A minibinder against a Flavobacterium endonuclease

A phenylalanine on one strand of the target, an endonuclease from Flavobacterium, is the landmark of this site: the second and third helices of a 69-residue minibinder both rest against its ring. Around it the target presents further aromatics, several threonines and a scattering of charges.

Target sequence: MFQTVGEHNYFVYILTNKSKSVLYIGFTTNLKDRLHFHQNQEAHSKSFTARYNCFYLIYWEHYTDVQLAIDRETQLKKWSRIKKDDLINKINPDWRFLNEEI

Starting binder: QNLYKLTDEEIALFLKNAREALAKGELVDIKRMEIVYPYNFAEESDDPIIQALEKDFKEVYRLAVEAQQ

All structures and outcomes here are computed predictions, not measurements, and real binding may differ. Each variant is made from, and compared with, the best design so far, called the working design.

1. Binder asparagine 2 goes to serine, in the N-terminal loop, where Asn2 makes no lasting contact with the target. In silico, affinity improves over the starting design. Ser2 has no stable partner either, so the contacts do not explain the gain. The replacement enters the working design.

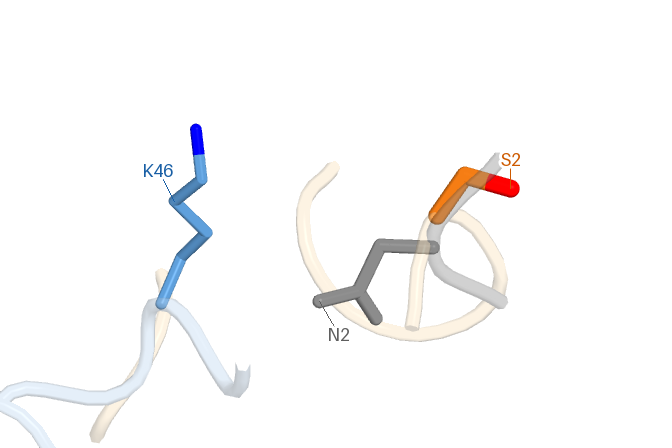
Asparagine 2 to serine near target Lys46, with the old side chain in gray, the new one in orange and the target in blue. These views use one predicted model apiece and draw its polar contacts as dashes; some don't hold up in repeat predictions, and the text doesn't count them.

2. Tyrosine 39 to lysine alters the binder's second helix, where Tyr39 hydrogen-bonds to target Ser45 and lies against Lys46 and Ser47. Affinity is estimated to be far lower than that of the working design. The variant cannot be placed reliably on the target. Losing the ring probably matters, and a positive charge near Lys46 may add to the cost.

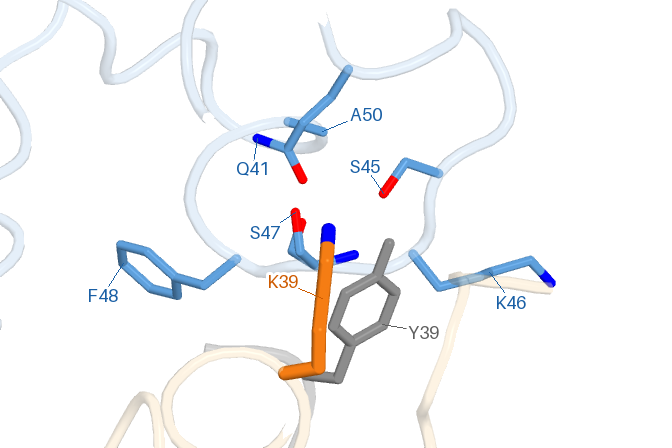
Tyrosine 39 to lysine, overlaid on the earlier pose, with target Ser45, Lys46 and Ser47.

3. Glutamate 43 to lysine reverses the charge of a binder loop residue that touches target Phe48 and, in the working design, forms a salt bridge with Arg51. The binder bearing it is predicted to engage the target much less tightly. No dependable binding mode emerges, plausibly because attraction to Arg51 becomes repulsion.

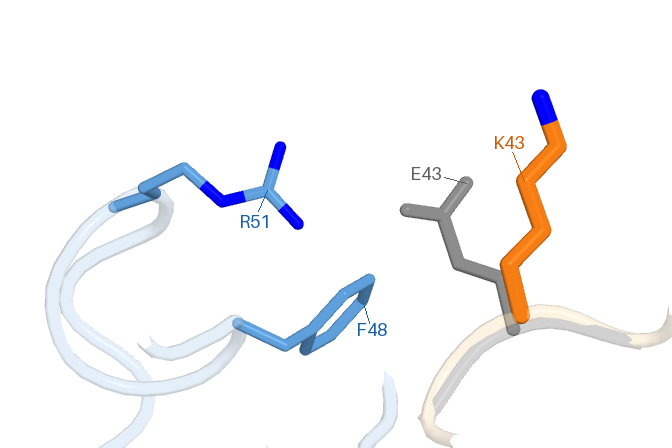
Glutamate 43 to lysine, overlaid on the earlier pose, with target Phe48 and Arg51.

4. Glutamate 66 to arginine falls in the binder's third helix, where Glu66 leans on target Val66. For this variant, the modelled interface binds far worse. Its placement is uncertain, so we can only suspect that a long, positive side chain is a poor neighbour for that small hydrophobic surface.

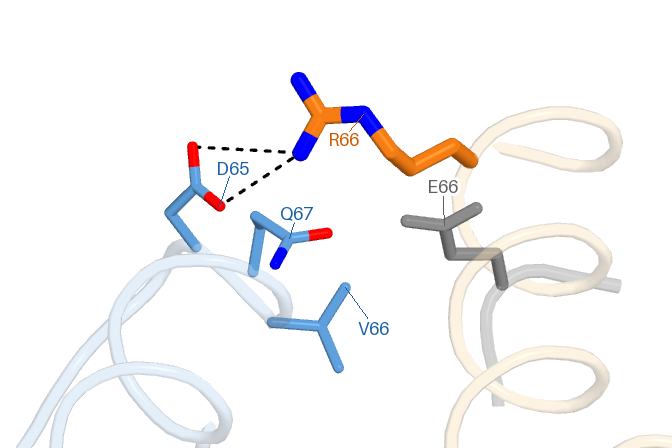
Glutamate 66 to arginine, with target Asp65, Val66 and Gln67.

5. Tyrosine 39 to alanine trims the binder side chain lying along target Ser45, Lys46 and Ser47 to a methyl group. The prediction: a much worse binder. There is no well-defined complex to inspect. Since alanine adds no charge, losing the tyrosine seems damaging enough in itself.

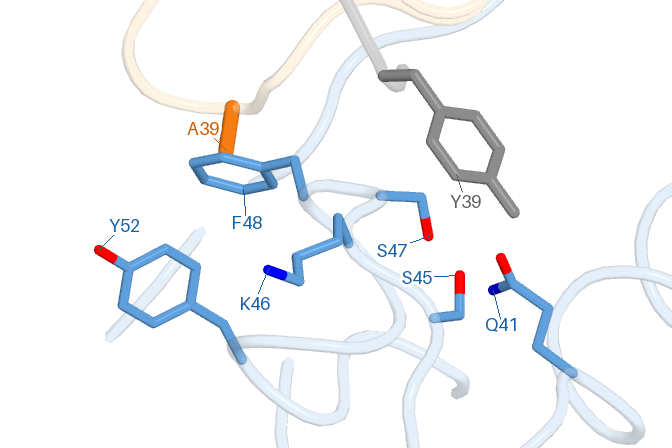
Tyrosine 39 to alanine, overlaid on the earlier pose, with target Ser45, Lys46 and Ser47.

6. Glutamine 1 to serine comes with tyrosine 39 to histidine. Binder Gln1 only grazes target Lys46, while Tyr39 holds the loop from Ser45 to Ser47. As modelled, this looks like a far worse binder than the working design. Ser1 brushes target His44, and His39 retains only Ser47. Binder Pro38 loses its backbone hydrogen bond with target Phe48, and binder Glu34 trades its backbone hydrogen bond to target Arg34 for a salt bridge. Histidine may be too short to reach Ser45, though the two replacements are not tested separately.

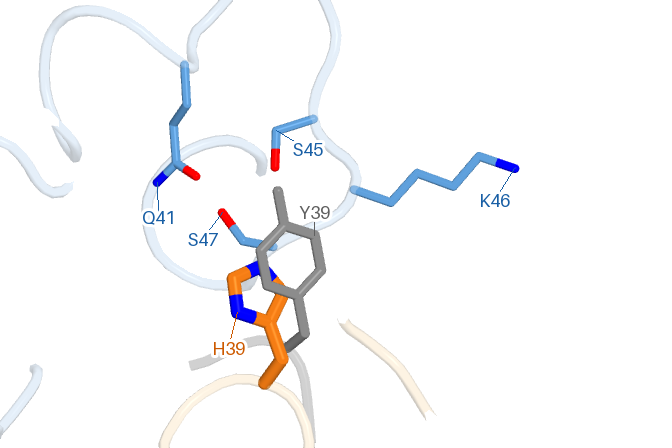
Tyrosine 39 to histidine, with target Gln41, Ser45, Lys46 and Ser47.

7. Tyrosine 61 to threonine replaces a ring on the binder's third helix that covers target Phe27, the landmark, and Ile70. Computed affinity declines steeply relative to the working design. The binder finds no convincing seat, presumably because a short, branched side chain cannot span this hydrophobic patch.

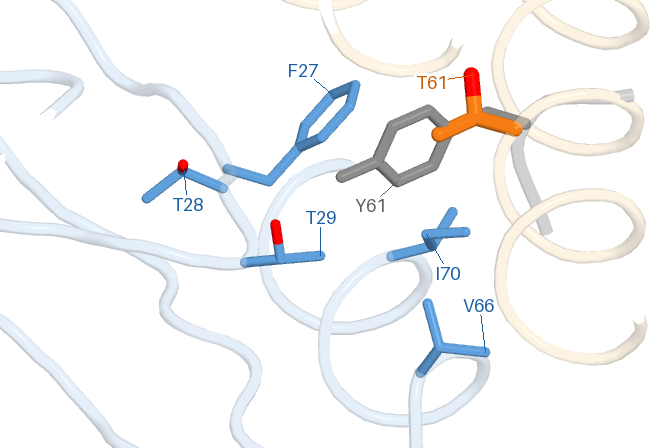
Tyrosine 61 to threonine, overlaid on the earlier pose, with target Phe27, Val66 and Ile70.

8. Tyrosine 37 to leucine is paired with phenylalanine 41 to leucine. Tyr37, on the binder's second helix, rests on target Phe27 and Glu73 and hydrogen-bonds to Glu73 and Lys77; Phe41, in the following loop, bonds to Lys77 through its backbone. Affinity is estimated to be far below that of the working design, and the geometry is unresolved. Leucine cannot supply the tyrosine's hydroxyl, which makes position 37 the likelier cause, but position 41 may contribute.

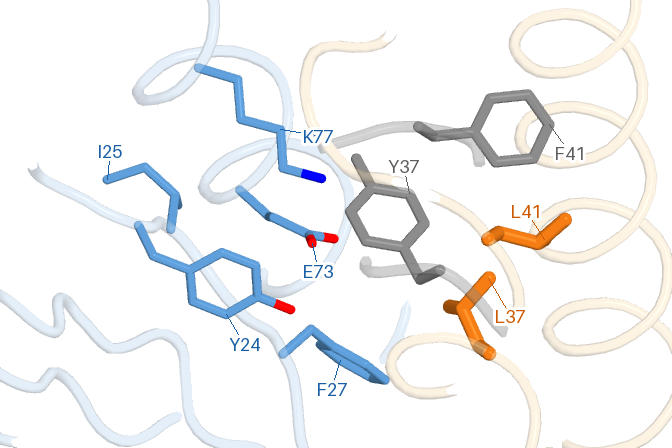
Tyrosine 37 to leucine and phenylalanine 41 to leucine, with target Tyr24, Phe27, Glu73 and Lys77.

9. Proline 38 to aspartate changes a second-helix residue that touches target Tyr24 and Ser47 and shares a backbone hydrogen bond with Phe48. This binder is predicted to engage the target far more tightly than the working design does. Asp38 keeps Tyr24 and the backbone bond, sits against Thr49, and adds hydrogen bonds to the Thr49 side chain and the backbone of Phe48 and Thr49. It also forms a salt bridge with target Arg34. A short carboxylate suits the free amide groups at the start of a helix, which probably explains much of the gain. Asp38 is carried forward.

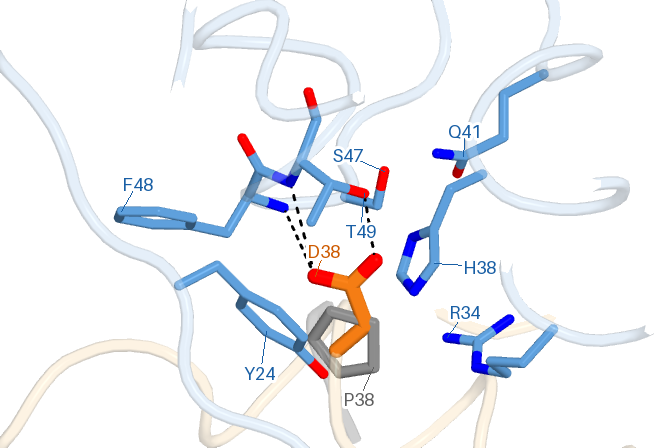
Proline 38 to aspartate, with target Tyr24, Arg34, Phe48 and Thr49.

10. Isoleucine 35 to lysine comes with glutamate 44 to proline. In the working design, Ile35 on the second helix contacts target Phe37, and loop residue Glu44 forms a salt bridge with target Lys77. The modelled interface binds far worse. The binder shifts: Lys35 has no lasting partner, Pro44 lies on target Tyr24 and Phe48, binder Glu34 leaves target Thr28, and binder Lys31 loses its salt bridge to target Asp33. New hydrogen bonds elsewhere apparently do not compensate, and either replacement could be responsible.

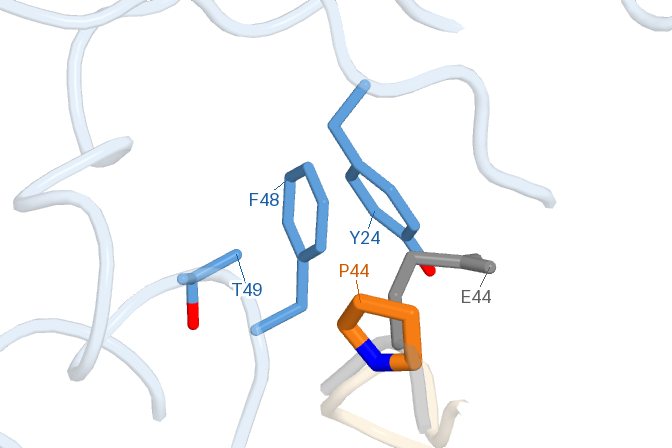
Glutamate 44 to proline, with the old binder overlaid on the new pose, beside target Tyr24, Phe48 and Thr49.

11. Lysine 31 to aspartate accompanies isoleucine 35 to lysine, both on the binder's second helix. Lys31 pairs with target Asp33, and Ile35 rests on Phe37. The prediction: essentially no change in binding. Asp31 now pairs with target Arg34, as does binder Glu34 in place of its backbone bond, and Lys35 still lies against Phe37. The replacements could each be neutral or could offset one another. The working design stays as it is.

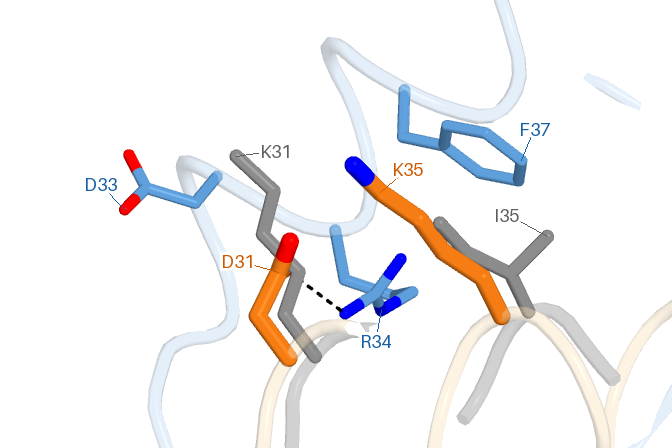
Lysine 31 to aspartate and isoleucine 35 to lysine, with target Asp33, Arg34 and Phe37.

12. Isoleucine 35 to lysine is now made alone, at the binder's contact with target Phe37. Computationally, it looks like a much worse binder than the working design, with no trustworthy placement. It differs from variant 11 only at position 31, so Asp31 is what makes Lys35 tolerable there. Perhaps the acid offsets an excess of positive charge near target Arg34.

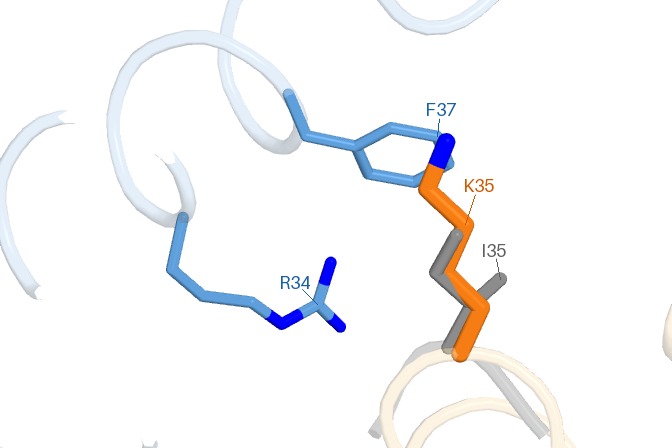
Isoleucine 35 to lysine, overlaid on the earlier pose, with target Arg34 and Phe37.

13. Lysine 5 to leucine joins isoleucine 35 to lysine. Lys5, in the binder's N-terminal loop, has no regular partner, while Ile35 meets target Phe37. In silico, affinity declines sharply. Leu5 reaches target Lys46 and Lys35 stays on Phe37, but binder Tyr37 loses target Glu73, and binder Asp38 loses target Tyr24. Unlike Asp31, Leu5 does not appear to make up for Lys35.

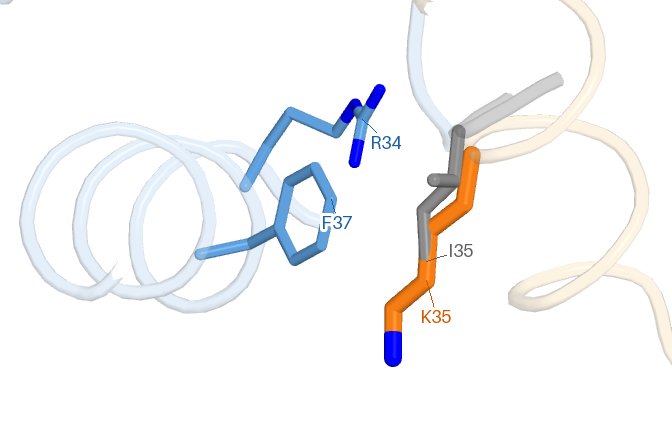
Isoleucine 35 to lysine, with target Arg34 and Phe37.

14. Lysine 31 to aspartate is combined with glutamate 66 to leucine; the old binder residues pair with target Asp33 and lean on Val66, respectively. Affinity is estimated to be higher than that of the working design. Asp31 forms a salt bridge with target Arg34, and Leu66 gives Val66 a hydrophobic partner. Both make chemical sense, but neither is tested alone on this design, so the credit cannot be divided. Both are carried forward.

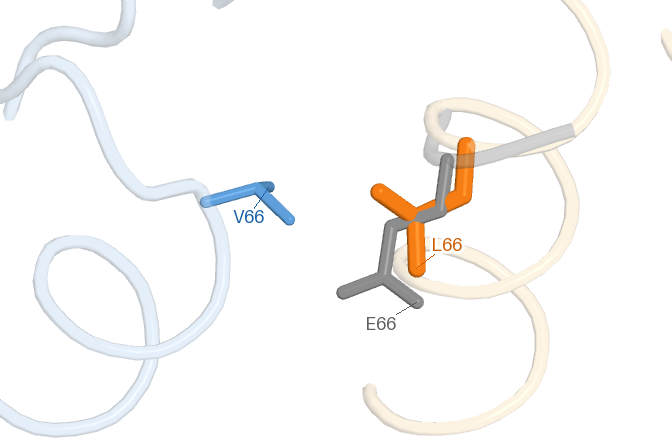
Glutamate 66 to leucine, with target Val66.

15. Glutamate 34 to arginine changes a second-helix residue that hydrogen-bonds to target Thr28 and the backbone of Thr29, and lies against target Arg34. The binder bearing it is expected to engage the target far less tightly. No clear arrangement is predicted. Arginine cannot accept hydrogen bonds as a carboxylate does, and would probably repel the target's Arg34.

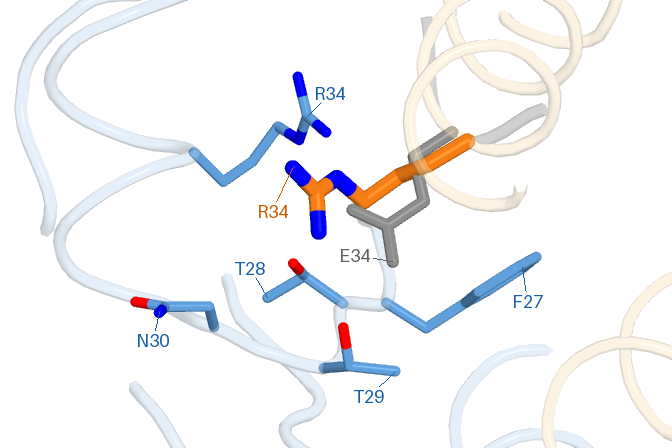
Glutamate 34 to arginine, overlaid on the earlier pose, with target Thr28, Thr29 and Arg34.

16. Tyrosine 39 to asparagine puts a small amide where the binder's ring meets target Ser45, Lys46 and Ser47. The modelled interface binds worse. Asn39 touches only Ser47, and neighbouring Asp38 loses its hydrogen bonds to the backbone of target Phe48 and Thr49, though it now bonds to Tyr24. Together with the other replacements here, this suggests that tyrosine's reach steadies the whole junction.

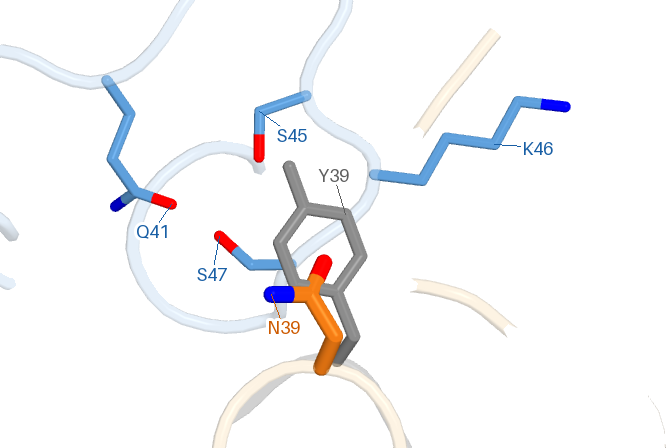
Tyrosine 39 to asparagine, with target Gln41, Ser45, Lys46 and Ser47.

17. Valine 65 to leucine enlarges a third-helix side chain that fits against target Tyr10 and Val66. The prediction: a far worse binder. Leu65 keeps both and adds Thr29, yet the distant binder Asp38 loses its bonds to the backbone of target Phe48 and Thr49, gaining a bond to Tyr24 and contact with His38. The extra bulk may tilt the binder enough to disturb that network.

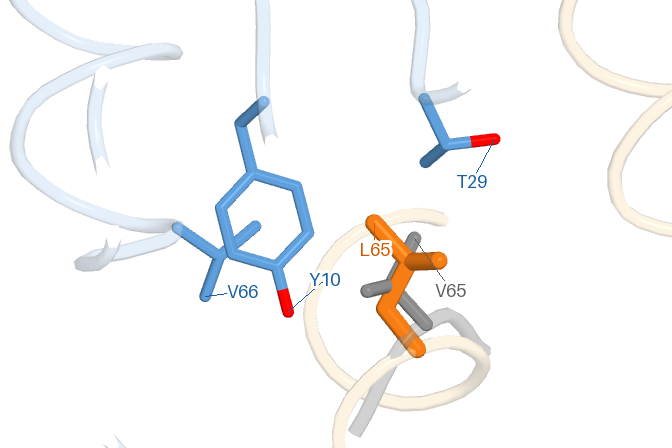
Valine 65 to leucine, with target Tyr10, Thr29 and Val66.

18. Glutamate 43 to aspartate comes with lysine 58 to arginine. Binder Glu43 meets target Phe48 and Arg51; Lys58, on the third helix, lies across target Phe27 and Ile70, pairs with Glu73 and hydrogen-bonds to Thr74. As modelled, this looks like a far worse binder than the working design. Asp43 keeps its partners, while Arg58 leaves Phe27 and sits near the like charge of target Lys77. Binder Asp38 again loses its bonds to the target backbone. With both charges preserved, side-chain size and shape seem to matter at one position or both.

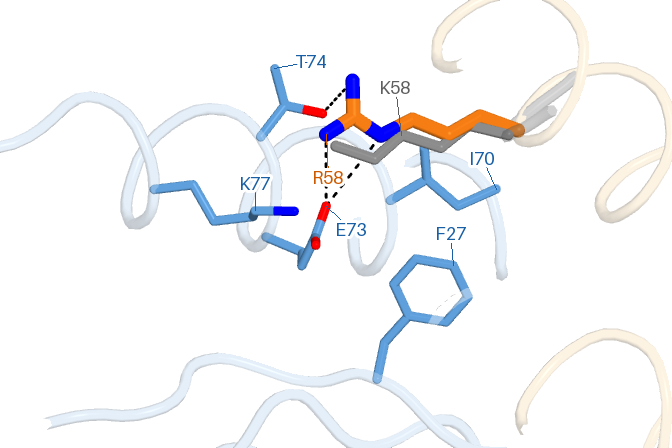
Lysine 58 to arginine, with target Phe27, Ile70, Glu73, Thr74 and Lys77.

The best design overall is variant 14, which carries asparagine 2 to serine, lysine 31 to aspartate, proline 38 to aspartate and glutamate 66 to leucine. It is predicted to bind far better than the starting design, and its interface is modelled with confidence.

Final binder: QSLYKLTDEEIALFLKNAREALAKGELVDIDRMEIVYDYNFAEESDDPIIQALEKDFKEVYRLAVLAQQ

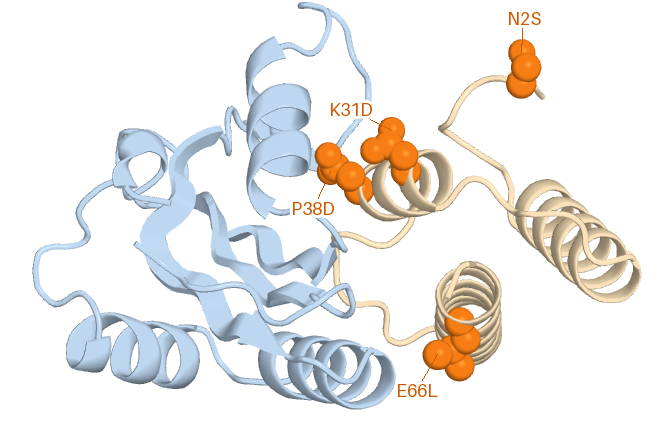
The whole final complex, with the target in pale blue, the binder in pale orange and the side chains that differ from the start as orange spheres.

Against this target, the predictions favor an acidic face on the binder's second helix, directed toward target Arg34. Asp38 has the clearest support, bonding into the start of the target helix at Phe48 and Thr49. Glu34 holds target Thr28 and Thr29, and Asp31 adds a salt bridge. The binder's tyrosines are best kept: Tyr39 along the target's Ser45 loop, Tyr61 over Phe27 and Ile70, and probably Tyr37 between Glu73 and Lys77. Aliphatic side chains suit the nonpolar patches, with Ile35 on target Phe37, a compact Val65 against Tyr10 and, less certainly, Leu66 on Val66. Binder Glu43 and Lys58 complement target Arg51 and Glu73, and Ser2 is favored for no visible reason.

The predictions argue against positive charge at binder positions 34, 39, 43 and 66, and against lysine at 35 unless Asp31 accompanies it. They also disfavor shrinking the interface tyrosines, enlarging Val65, or resizing positions 43 and 58 together, since even conservative replacements can loosen the hydrogen bonds around Asp38 from a distance.